# Shaping a nanobody against holo-[acyl-carrier-protein] synthase

The surface this nanobody covers runs from a helix across neighboring strands to a loop, mixing nonpolar side chains with charged ones. It belongs to holo-[acyl-carrier-protein] synthase from Bacillaceae.

Target sequence: MIKGIGVDIIELKRIEKIIQRKPRFLNRILSDAEMTLYNQLPSSKRKIEFLAGRFAAKEAYSKAEGTGIGVHHSFQSIEILRGASGQPLIYREGKLKENVHLSISHSEAYAIAQVVIEHSLQ

Starting nanobody: EVQLLESGGGEVQPGGSLRLSCAASGFTLSDYAMHWYRQAPGKQREWVSTIYVEGIIIYAESVKGRFTISRDNAKNTLYLQMSSLRAEDTAVYYCARLSTSRPGGKVWGQGTLVTVKP

Here is the predicted structure of the unmutated complex.
């Protein structure tokens, strides 16, 4: 059964402005592996969408779990990577969260992420 | 106690190959994402590669196509197969796992030195 739900929406222009003013923001949000994926993207537009989606996803996860986003290492400890089928997977503190489901979508102006946490099947 | 022990470093010619090993104890290696980092003299520690539980593997751009991360779950050991080595690959190589006792921290091994010399 569902343990928690979280959703977050973010303006792409807000992310773009933050990066311009505070380049270290990237390093606070993205892990090393996520940064490598970010840097491989072909355009600024795709990079902004990626970062906004990851930020929204990490915010949504924290809301679904019932924890606040506090310091930058909390963001880095939540990693969003794609599985073999392209599905988004959440790793927390180096461990795959099999009971966590993530969807990310974007428009020209916004990124939105939804997280559903199920009770552990253990 | 969680421990990581790297080995397999040494001196090698440009274009050569080495395989690094990282023996894990105190935890089941296959339950965690495992990382390789390196630190060249006078530089900050830099990420090299990560292998995730579900088989996702990601490499730093500088090593993609030349390095292969893998693990042997029966031996509880992480590997880094390095080929086409270059002078800029000279560094102390560390394996790492994310710490469970300090948010954002990592558990590190002691490192193994790789020197690429003509």
């Amino acid at each position: 059964m569902i343990k928690g739900i979280g959703v977050d929406i973010i303006e792409l222009k807000r992310i773009e402005k933050i990066i311009q003013r505070k380049p270290r923001f990237l390093n606070r949000i993205l892990s090393d592996a996520e940064m490598t994926l970010y840097n491989q993207l072909p355009s600024s537009k795709r990079k902004i969408e990626f970062l906004a989606g990851r930020f929204a996803a990490k915010e949504a996860y924290s809301k679904a779990e019932g924890t606040g986003i506090g310091v930058h290492h909390s963001f880095q400890s939540i990693e969003i990577l794609r599985g073999a089928s392209g599905q988004p997977l959440i790793y927390r503190e180096g461990k795959l969260k099999e009971n966590v489901h993530l969807s990310i979508s974007h428009s020209e102006a916004y990124a939105i992420a939804q997280v559903v946490i199920e009770h552990s099947l253990q | 106690e969680v421990q990581l022990l790297e080995s397999g470093g040494g001196e090698v010619q440009p274009g050569g190959s080495l395989r690094l090993s990282c023996a894990a104890s105190g935890f089941t290696l296959s339950d965690y994402a495992m990382h390789w980092y390196r630190q060249a003299p006078g530089k900050q520690r830099e990420w090299v590669s990560t292998i995730y539980v579900e088989g996702i593997i990601i490499y730093a751009e500088s090593v993609k196509g030349r390095f292969t991360i893998s693990r042997d779950n029966a031996k509880n050991t992480l590997y880094l197969q390095m080929s086409s080595l270059r002078a800029e690959d000279t560094a102390v190589y560390y394996c790492a796992r994310l710490s469970t006792s300090r948010p954002g921290g990592k558990v590190w091994g002691q490192g193994t030195l790789v020197t690429v010399k003509p």

Every structure and outcome here reflects a computer prediction of the interface, with nothing measured in a laboratory. Residues are numbered sequentially along each chain, without an antibody numbering scheme.

At the start, the binder's framework lies against the target helix that carries Asp32 and Thr36. Among its three variable loops, CDR2 covers the strands around target Glu79 and Tyr91, while CDR1 and CDR3 meet the loop at target Glu93 and Gly94. Each variant is made from the best design so far, called the template, and compared with it.

## E54N

What happens when the binder's Glu54, in CDR2, becomes a neutral asparagine? Predicted affinity falls.

Glu54 rests against target Leu96, close to the like charge of target Glu98. Asparagine removes that potential repulsion and hydrogen bonds to target Tyr91, but it gives up the Leu96 contact. These contacts alone do not explain why the trade is unfavorable, and the template keeps its glutamate.

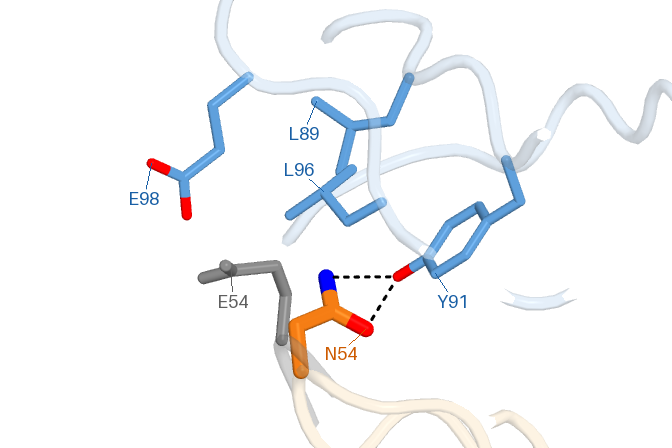
E54N is shown with the old side chain in gray, the new one in orange, and target Leu89, Tyr91, Leu96 and Glu98 in blue. These views use one predicted model apiece and draw its polar contacts as dashes; a bond that most other predictions lack is treated as absent in the text.

## W47K

How does lysine fare in place of the framework's Trp47? This variant is predicted to bind far worse.

The tryptophan lies across Asp32, Ala33 and Thr36 of the target helix. With lysine, the nanobody has no reliable placement. A positive charge might seem to suit Asp32, but a thin, flexible chain probably cannot replace the broad ring.

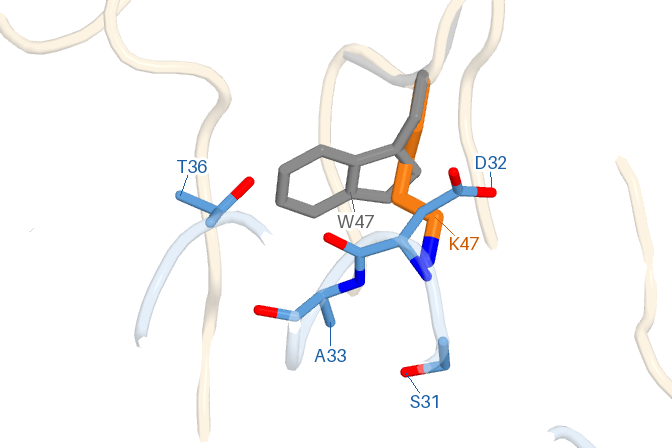
W47K is placed on the template's pose beside target Asp32, Ala33 and Thr36.

## W47T and Y52E

What if framework Trp47 becomes threonine while Tyr52, in CDR2, becomes glutamate? Predicted affinity falls sharply.

Tyr52 normally touches target Ala33, Glu79, Leu81 and Tyr91, and hydrogen bonds to Glu79. With both its ring and the tryptophan gone, the binding position is uncertain. Lost packing and an acid next to Glu79 are plausible causes, though the two mutations cannot be separated here.

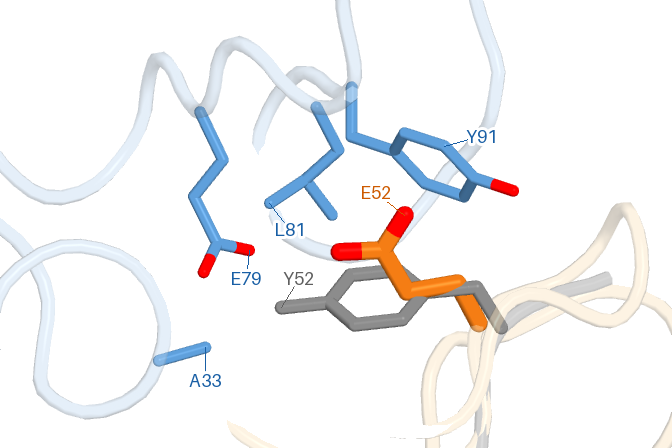
Y52E is placed on the template's pose among target Ala33, Glu79, Leu81 and Tyr91.

## Y52N

How does an uncharged asparagine do at binder position 52? It is predicted to bind much worse than the template.

No dependable arrangement of the complex emerges. Asparagine can donate hydrogen bonds, but it probably lacks the reach and surface that let tyrosine bond to target Glu79 while covering Leu81 and Tyr91.

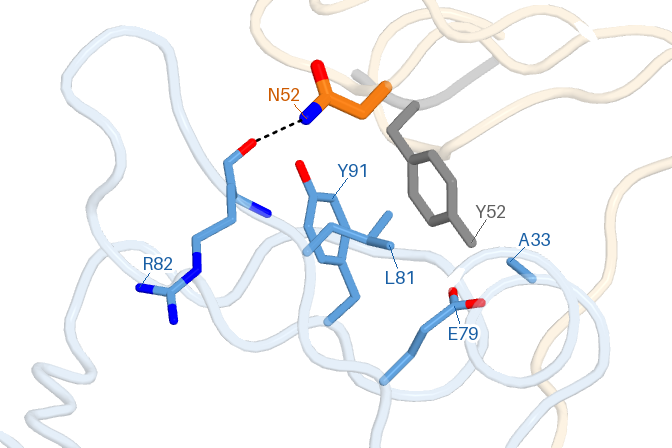
Y52N appears with target Ala33, Glu79, Leu81, Arg82 and Tyr91.

## Y52D

And what does aspartate do at the same CDR2 position? Predicted affinity again falls steeply.

The nanobody's placement is unresolved. Aspartate may repel target Glu79, but neutral asparagine also does badly, so the missing ring is the simpler shared explanation.

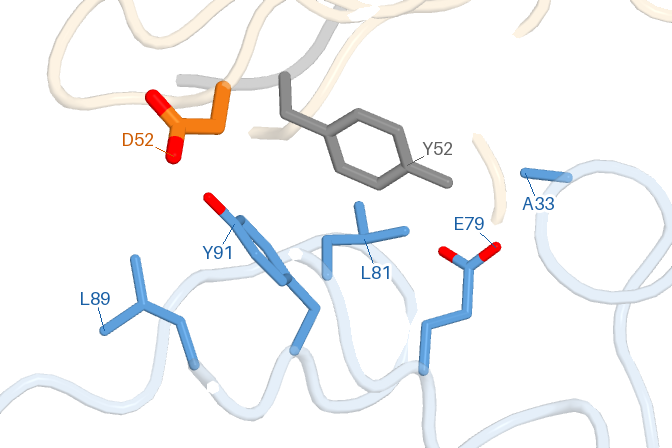
Target Ala33, Glu79, Leu81, Leu89 and Tyr91 are drawn around Y52D.

## E54F

What follows when phenylalanine replaces the binder's Glu54? The variant is predicted to bind far worse.

Phenylalanine still touches target Leu96 and removes the charge near target Glu98, so the contacts do not account for the drop. One possibility is that a large, rigid ring fits poorly in this part of CDR2.

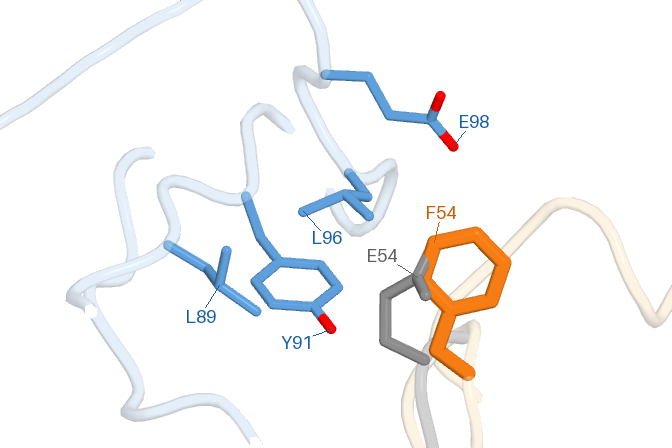
E54F is shown near target Leu89, Tyr91, Leu96 and Glu98.

## E54W and P103T

How does tryptophan at binder position 54 combine with threonine in place of Pro103, in CDR3? The result is a large fall in predicted affinity.

In the template, Glu54 meets target Leu96 and Pro103 only grazes target His73. The variant gives no trustworthy interface to compare. Bulk at 54 is a reasonable suspect after E54F, although losing proline could also loosen CDR3.

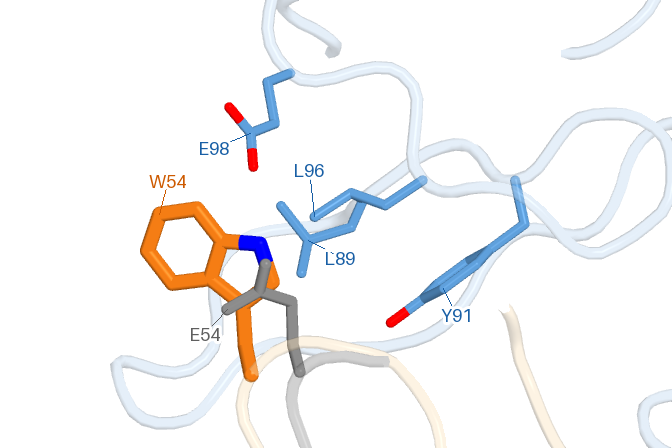
E54W appears beside target Leu89, Tyr91, Leu96 and Glu98.

## I57T and L98E

What comes of making two binder positions polar, with threonine at 57 in CDR2 and glutamate at 98 in CDR3? The pair is predicted to bind much worse.

Ile57 has no consistent partner on the target, whereas Leu98 leans on target Glu93. Placing one glutamate against another could cause repulsion. That remains an inference, since the variant's position is uncertain and I57T may contribute.

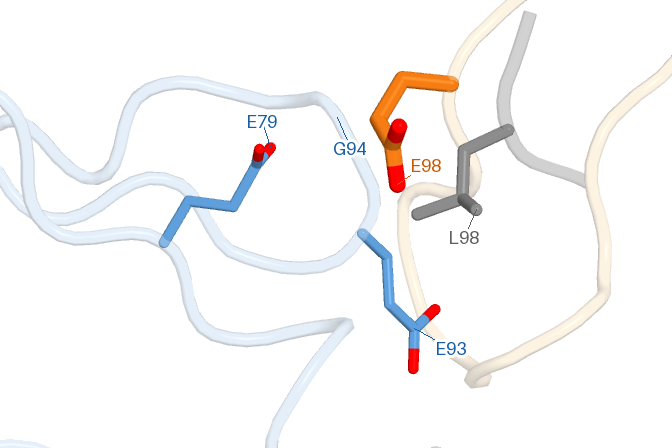
L98E is placed on the template's pose near target Glu79, Glu93 and Gly94.

## V53F and E54W

What do neighboring aromatic residues at 53 and 54 do for CDR2? Predicted affinity falls a long way.

The template's Val53 just brushes target Tyr91, next to where Glu54 meets Leu96. With both rings present, no convincing complex forms in the prediction. Crowding would fit this result and the other aromatic mutations at 54.

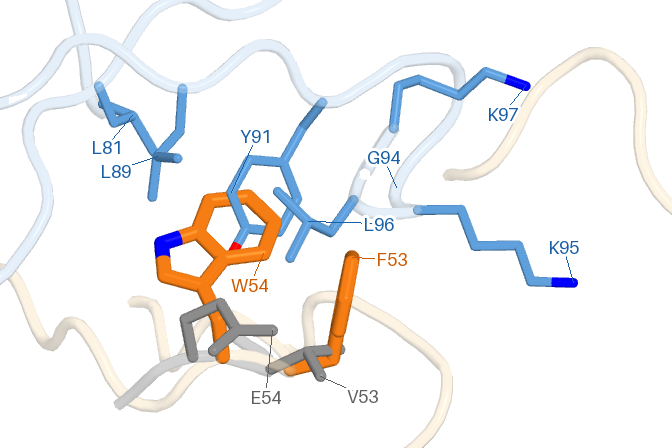
V53F and E54W are placed on the template's pose with target Leu81, Leu89, Tyr91, Lys95 and Leu96.

## G104R

How does the binder respond when Gly104, in CDR3, becomes a long, positive arginine? Predicted affinity stays about the same.

Either residue only skims target His73. Elsewhere, binder Tyr52 and Val53 gain contacts with target Gly94 and Lys95 respectively, and Glu54 hydrogen bonds to the backbone of target Leu96. However, binder Ala33 loses its backbone bond to Gly94, and Ile58 leaves target Leu37. The shifts may cancel, and the starting design remains the template.

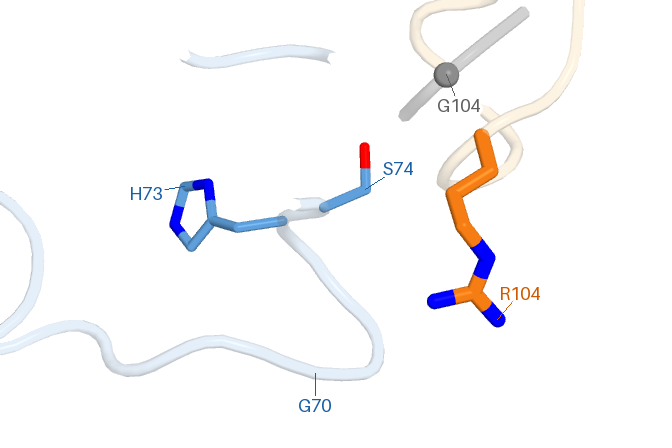
G104R is drawn with target Gly70, His73 and Ser74.

## V53I and G104H

What about isoleucine at 53 in CDR2 together with histidine at 104 in CDR3? This variant is predicted to bind worse.

Both positions had only glancing contacts. Now the backbone of Ile53 hydrogen bonds to target Tyr91, and His104 rests on target Ser74. These additions leave the decline unexplained, a reminder that new contacts need not improve a design.

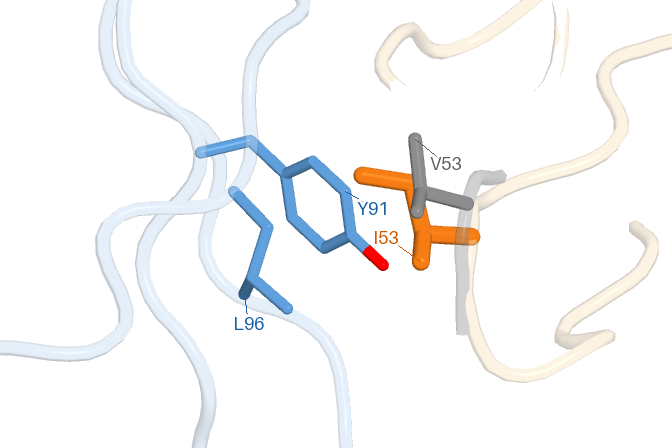
V53I is shown alongside target Tyr91 and Leu96.

## D31E and L98Y

What happens when Asp31 in CDR1 lengthens to glutamate and Leu98 in CDR3 becomes tyrosine? Predicted affinity rises, and both mutations enter the template.

Tyr98 keeps leucine's contact with target Glu93 and extends over Gly94, whose lack of a side chain leaves backbone open to a flat ring. Asp31 lightly touched target Gly94 and Lys95, and Glu31 merely grazes Lys95. The clearer structural change is at 98, but either mutation could contribute to the gain.

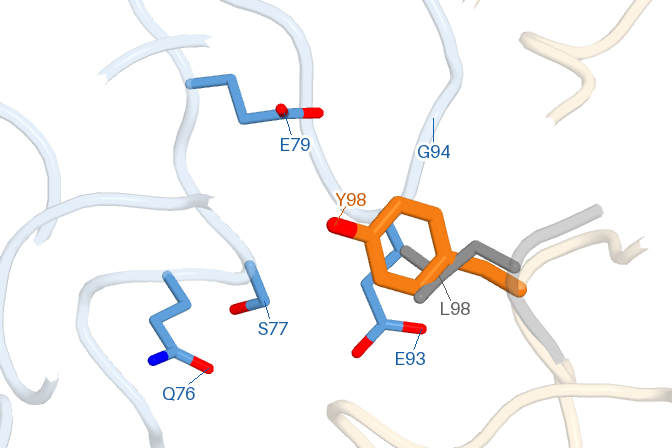
L98Y appears with target Gln76, Ser77, Glu79, Glu93 and Gly94.

## G104P

Does it matter if the binder's flexible Gly104 becomes a rigid proline? Predicted affinity is essentially unchanged, so glycine stays.

Faint contacts with target Ser74, Ser77 and Glu93 give way to faint ones with His72, His73 and Glu93. Binder Tyr98 gains a contact with target Ser77 and a hydrogen bond to the backbone of Gln76, while binder Glu54 no longer lies near target Glu98. Position 104 seems to be a fairly tolerant edge of the interface.

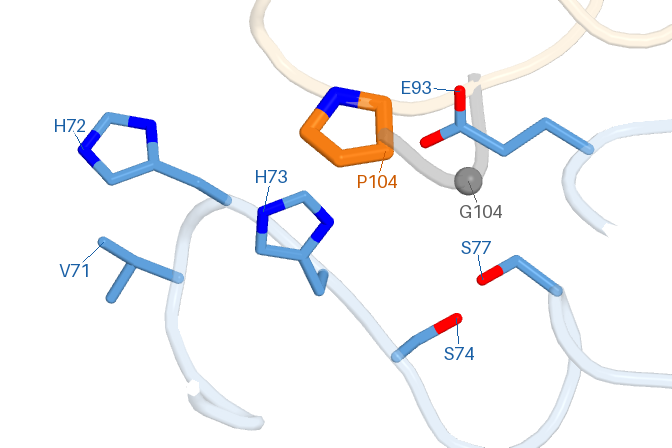
G104P is shown with target His72, His73, Ser74, Ser77 and Glu93.

## V53S

How does a small, polar serine fare in place of Val53 in CDR2? The variant is predicted to bind better and becomes the template.

Valine was brushing target Gly94, and serine is just as lightly engaged with Tyr91 and Leu96. The new packing appears elsewhere, between binder Tyr98 and target Ser77. An unbranched residue at 53 may let the nanobody settle more comfortably, though its own contacts explain little.

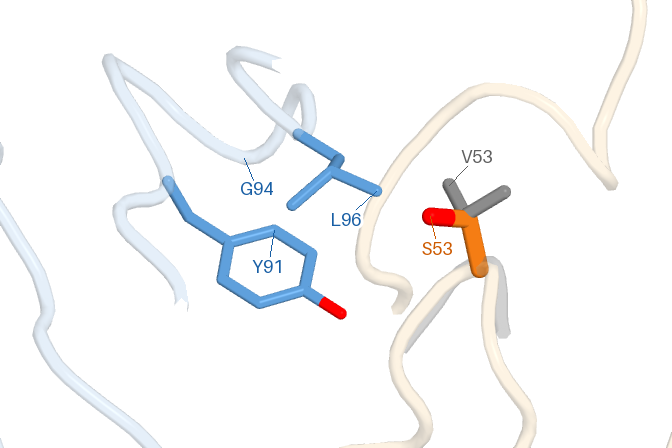
V53S is drawn beside target Tyr91, Gly94 and Leu96.

## Y98T

What is the effect of threonine in place of the binder's Tyr98? Predicted affinity falls, and tyrosine is retained.

Threonine still meets target Glu93 and Gly94 but misses Ser77. A new contact between binder Pro103 and target His73 apparently does not compensate. This single mutation suggests that tyrosine's size and reach matter in CDR3.

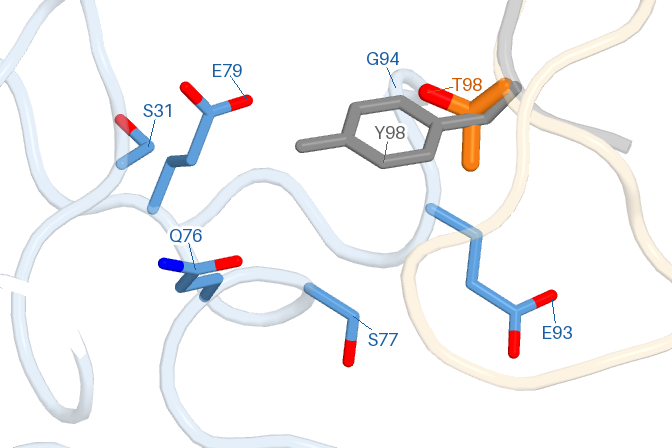
Y98T appears among target Gln76, Ser77, Glu79, Glu93 and Gly94.

## S53N and E54M

What if CDR2 takes asparagine at 53 and methionine at 54? Predicted affinity holds roughly level, and neither mutation is kept.

Where Ser53 only brushed target Tyr91, Asn53 hydrogen bonds to it through both backbone and side chain. Met54 lies against target Leu89 as well as Leu96 and removes the charge near Glu98, but loses the bond that Glu54 makes to Tyr91 in this template. Binder Thr100 also meets target Glu93. Flexible methionine may be easier to accommodate than a ring, although the added contacts bring no clear benefit.

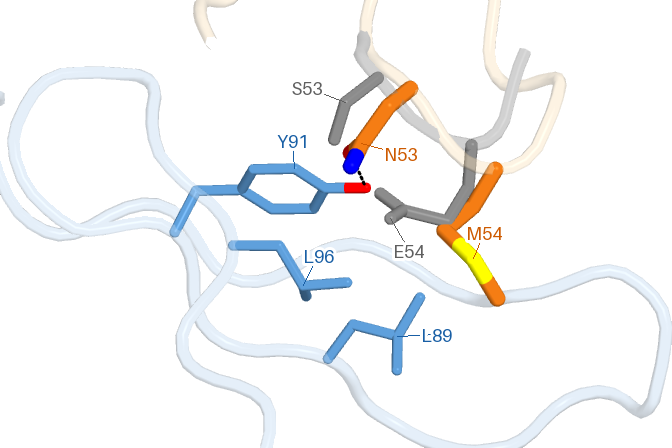
S53N and E54M are shown with target Leu89, Tyr91 and Leu96.

## Y32W and E54A

What results from enlarging Tyr32 in CDR1 to tryptophan while trimming Glu54 in CDR2 to alanine? This variant is predicted to bind better, and both mutations are carried forward.

Tyr32 rested on target Lys95, and tryptophan covers Gly94 too. Ala54 gives up target Leu96, removes the charge near Glu98, and bonds to Tyr91 through its backbone instead of a side chain. Binder Ser53 now hydrogen bonds to Tyr91 through backbone and side chain, and Glu31 forms a salt bridge with Lys95, although framework Tyr37 loses its bond to target Asp32. Both loops may fit more closely, but neither mutation can be credited alone.

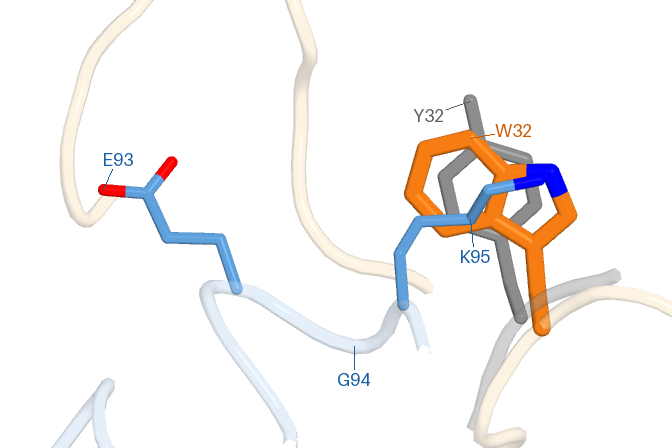
Y32W is drawn next to target Glu93, Gly94 and Lys95.

## S99D and S101D

How does CDR3 respond to aspartates in place of Ser99 and Ser101? Predicted affinity hardly moves, and the template keeps its serines.

Position 99 only skims target Glu93 before and after, and position 101 has no lasting target contact in either form. The added charges probably remain exposed to water.

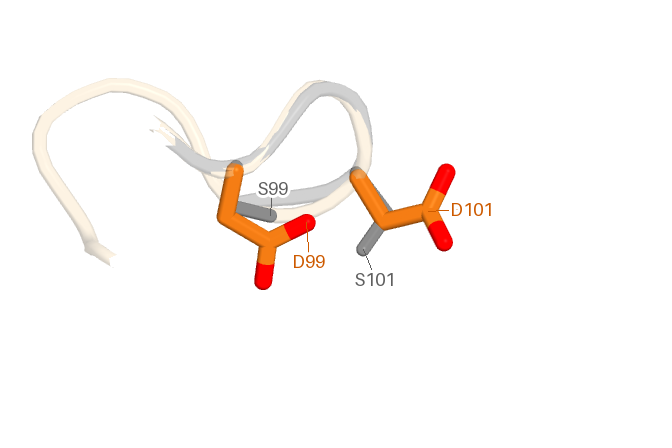
S99D and S101D are shown with no target residue close enough to draw.

## The resulting design

The best design overall carries D31E, Y32W, V53S, E54A and L98Y. It is predicted to bind far better than the starting nanobody, and its interface is modelled with confidence.

Final sequence: EVQLLESGGGEVQPGGSLRLSCAASGFTLSEWAMHWYRQAPGKQREWVSTIYSAGIIIYAESVKGRFTISRDNAKNTLYLQMSSLRAEDTAVYYCARYSTSRPGGKVWGQGTLVTVKP

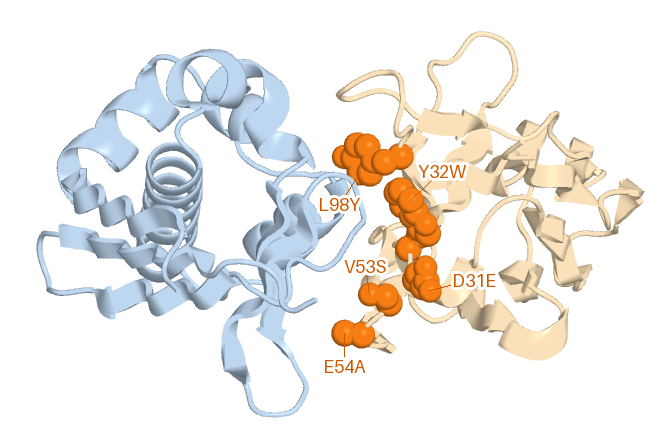
The whole final complex shows the target in pale blue and the binder in pale orange, with side chains that differ from the start as orange spheres.

## What this target wants from a binder

The predictions favor aromatic side chains at the main packing sites. Binder Trp47 covers the target helix, helped by nonpolar Ile58. Binder Tyr52 spans target Leu81 and Tyr91 and hydrogen bonds to Glu79, with binder Ile56 also on Leu81. Binder Tyr98 reaches across target Ser77, Glu93 and Gly94.

In CDR1, the favored design uses Trp32 to cover target Gly94 and Lys95, Glu31 to pair with that lysine, and the backbone of Ala33 to bond to Gly94. The mutations at 31 and 32 are supported only in combination with others. In CDR2, the predictions favor small residues at 53 and 54, where serine and alanine accompany hydrogen bonding to target Tyr91.

The predictions argue against replacing the binder's rings at 47, 52 or 98 with smaller polar or charged residues, and against putting a bulky aromatic at 54. An acid at binder position 98, facing target Glu93, is also suspect. The mutations tried at the peripheral binder positions 99, 101 and 104 offer no predicted gain.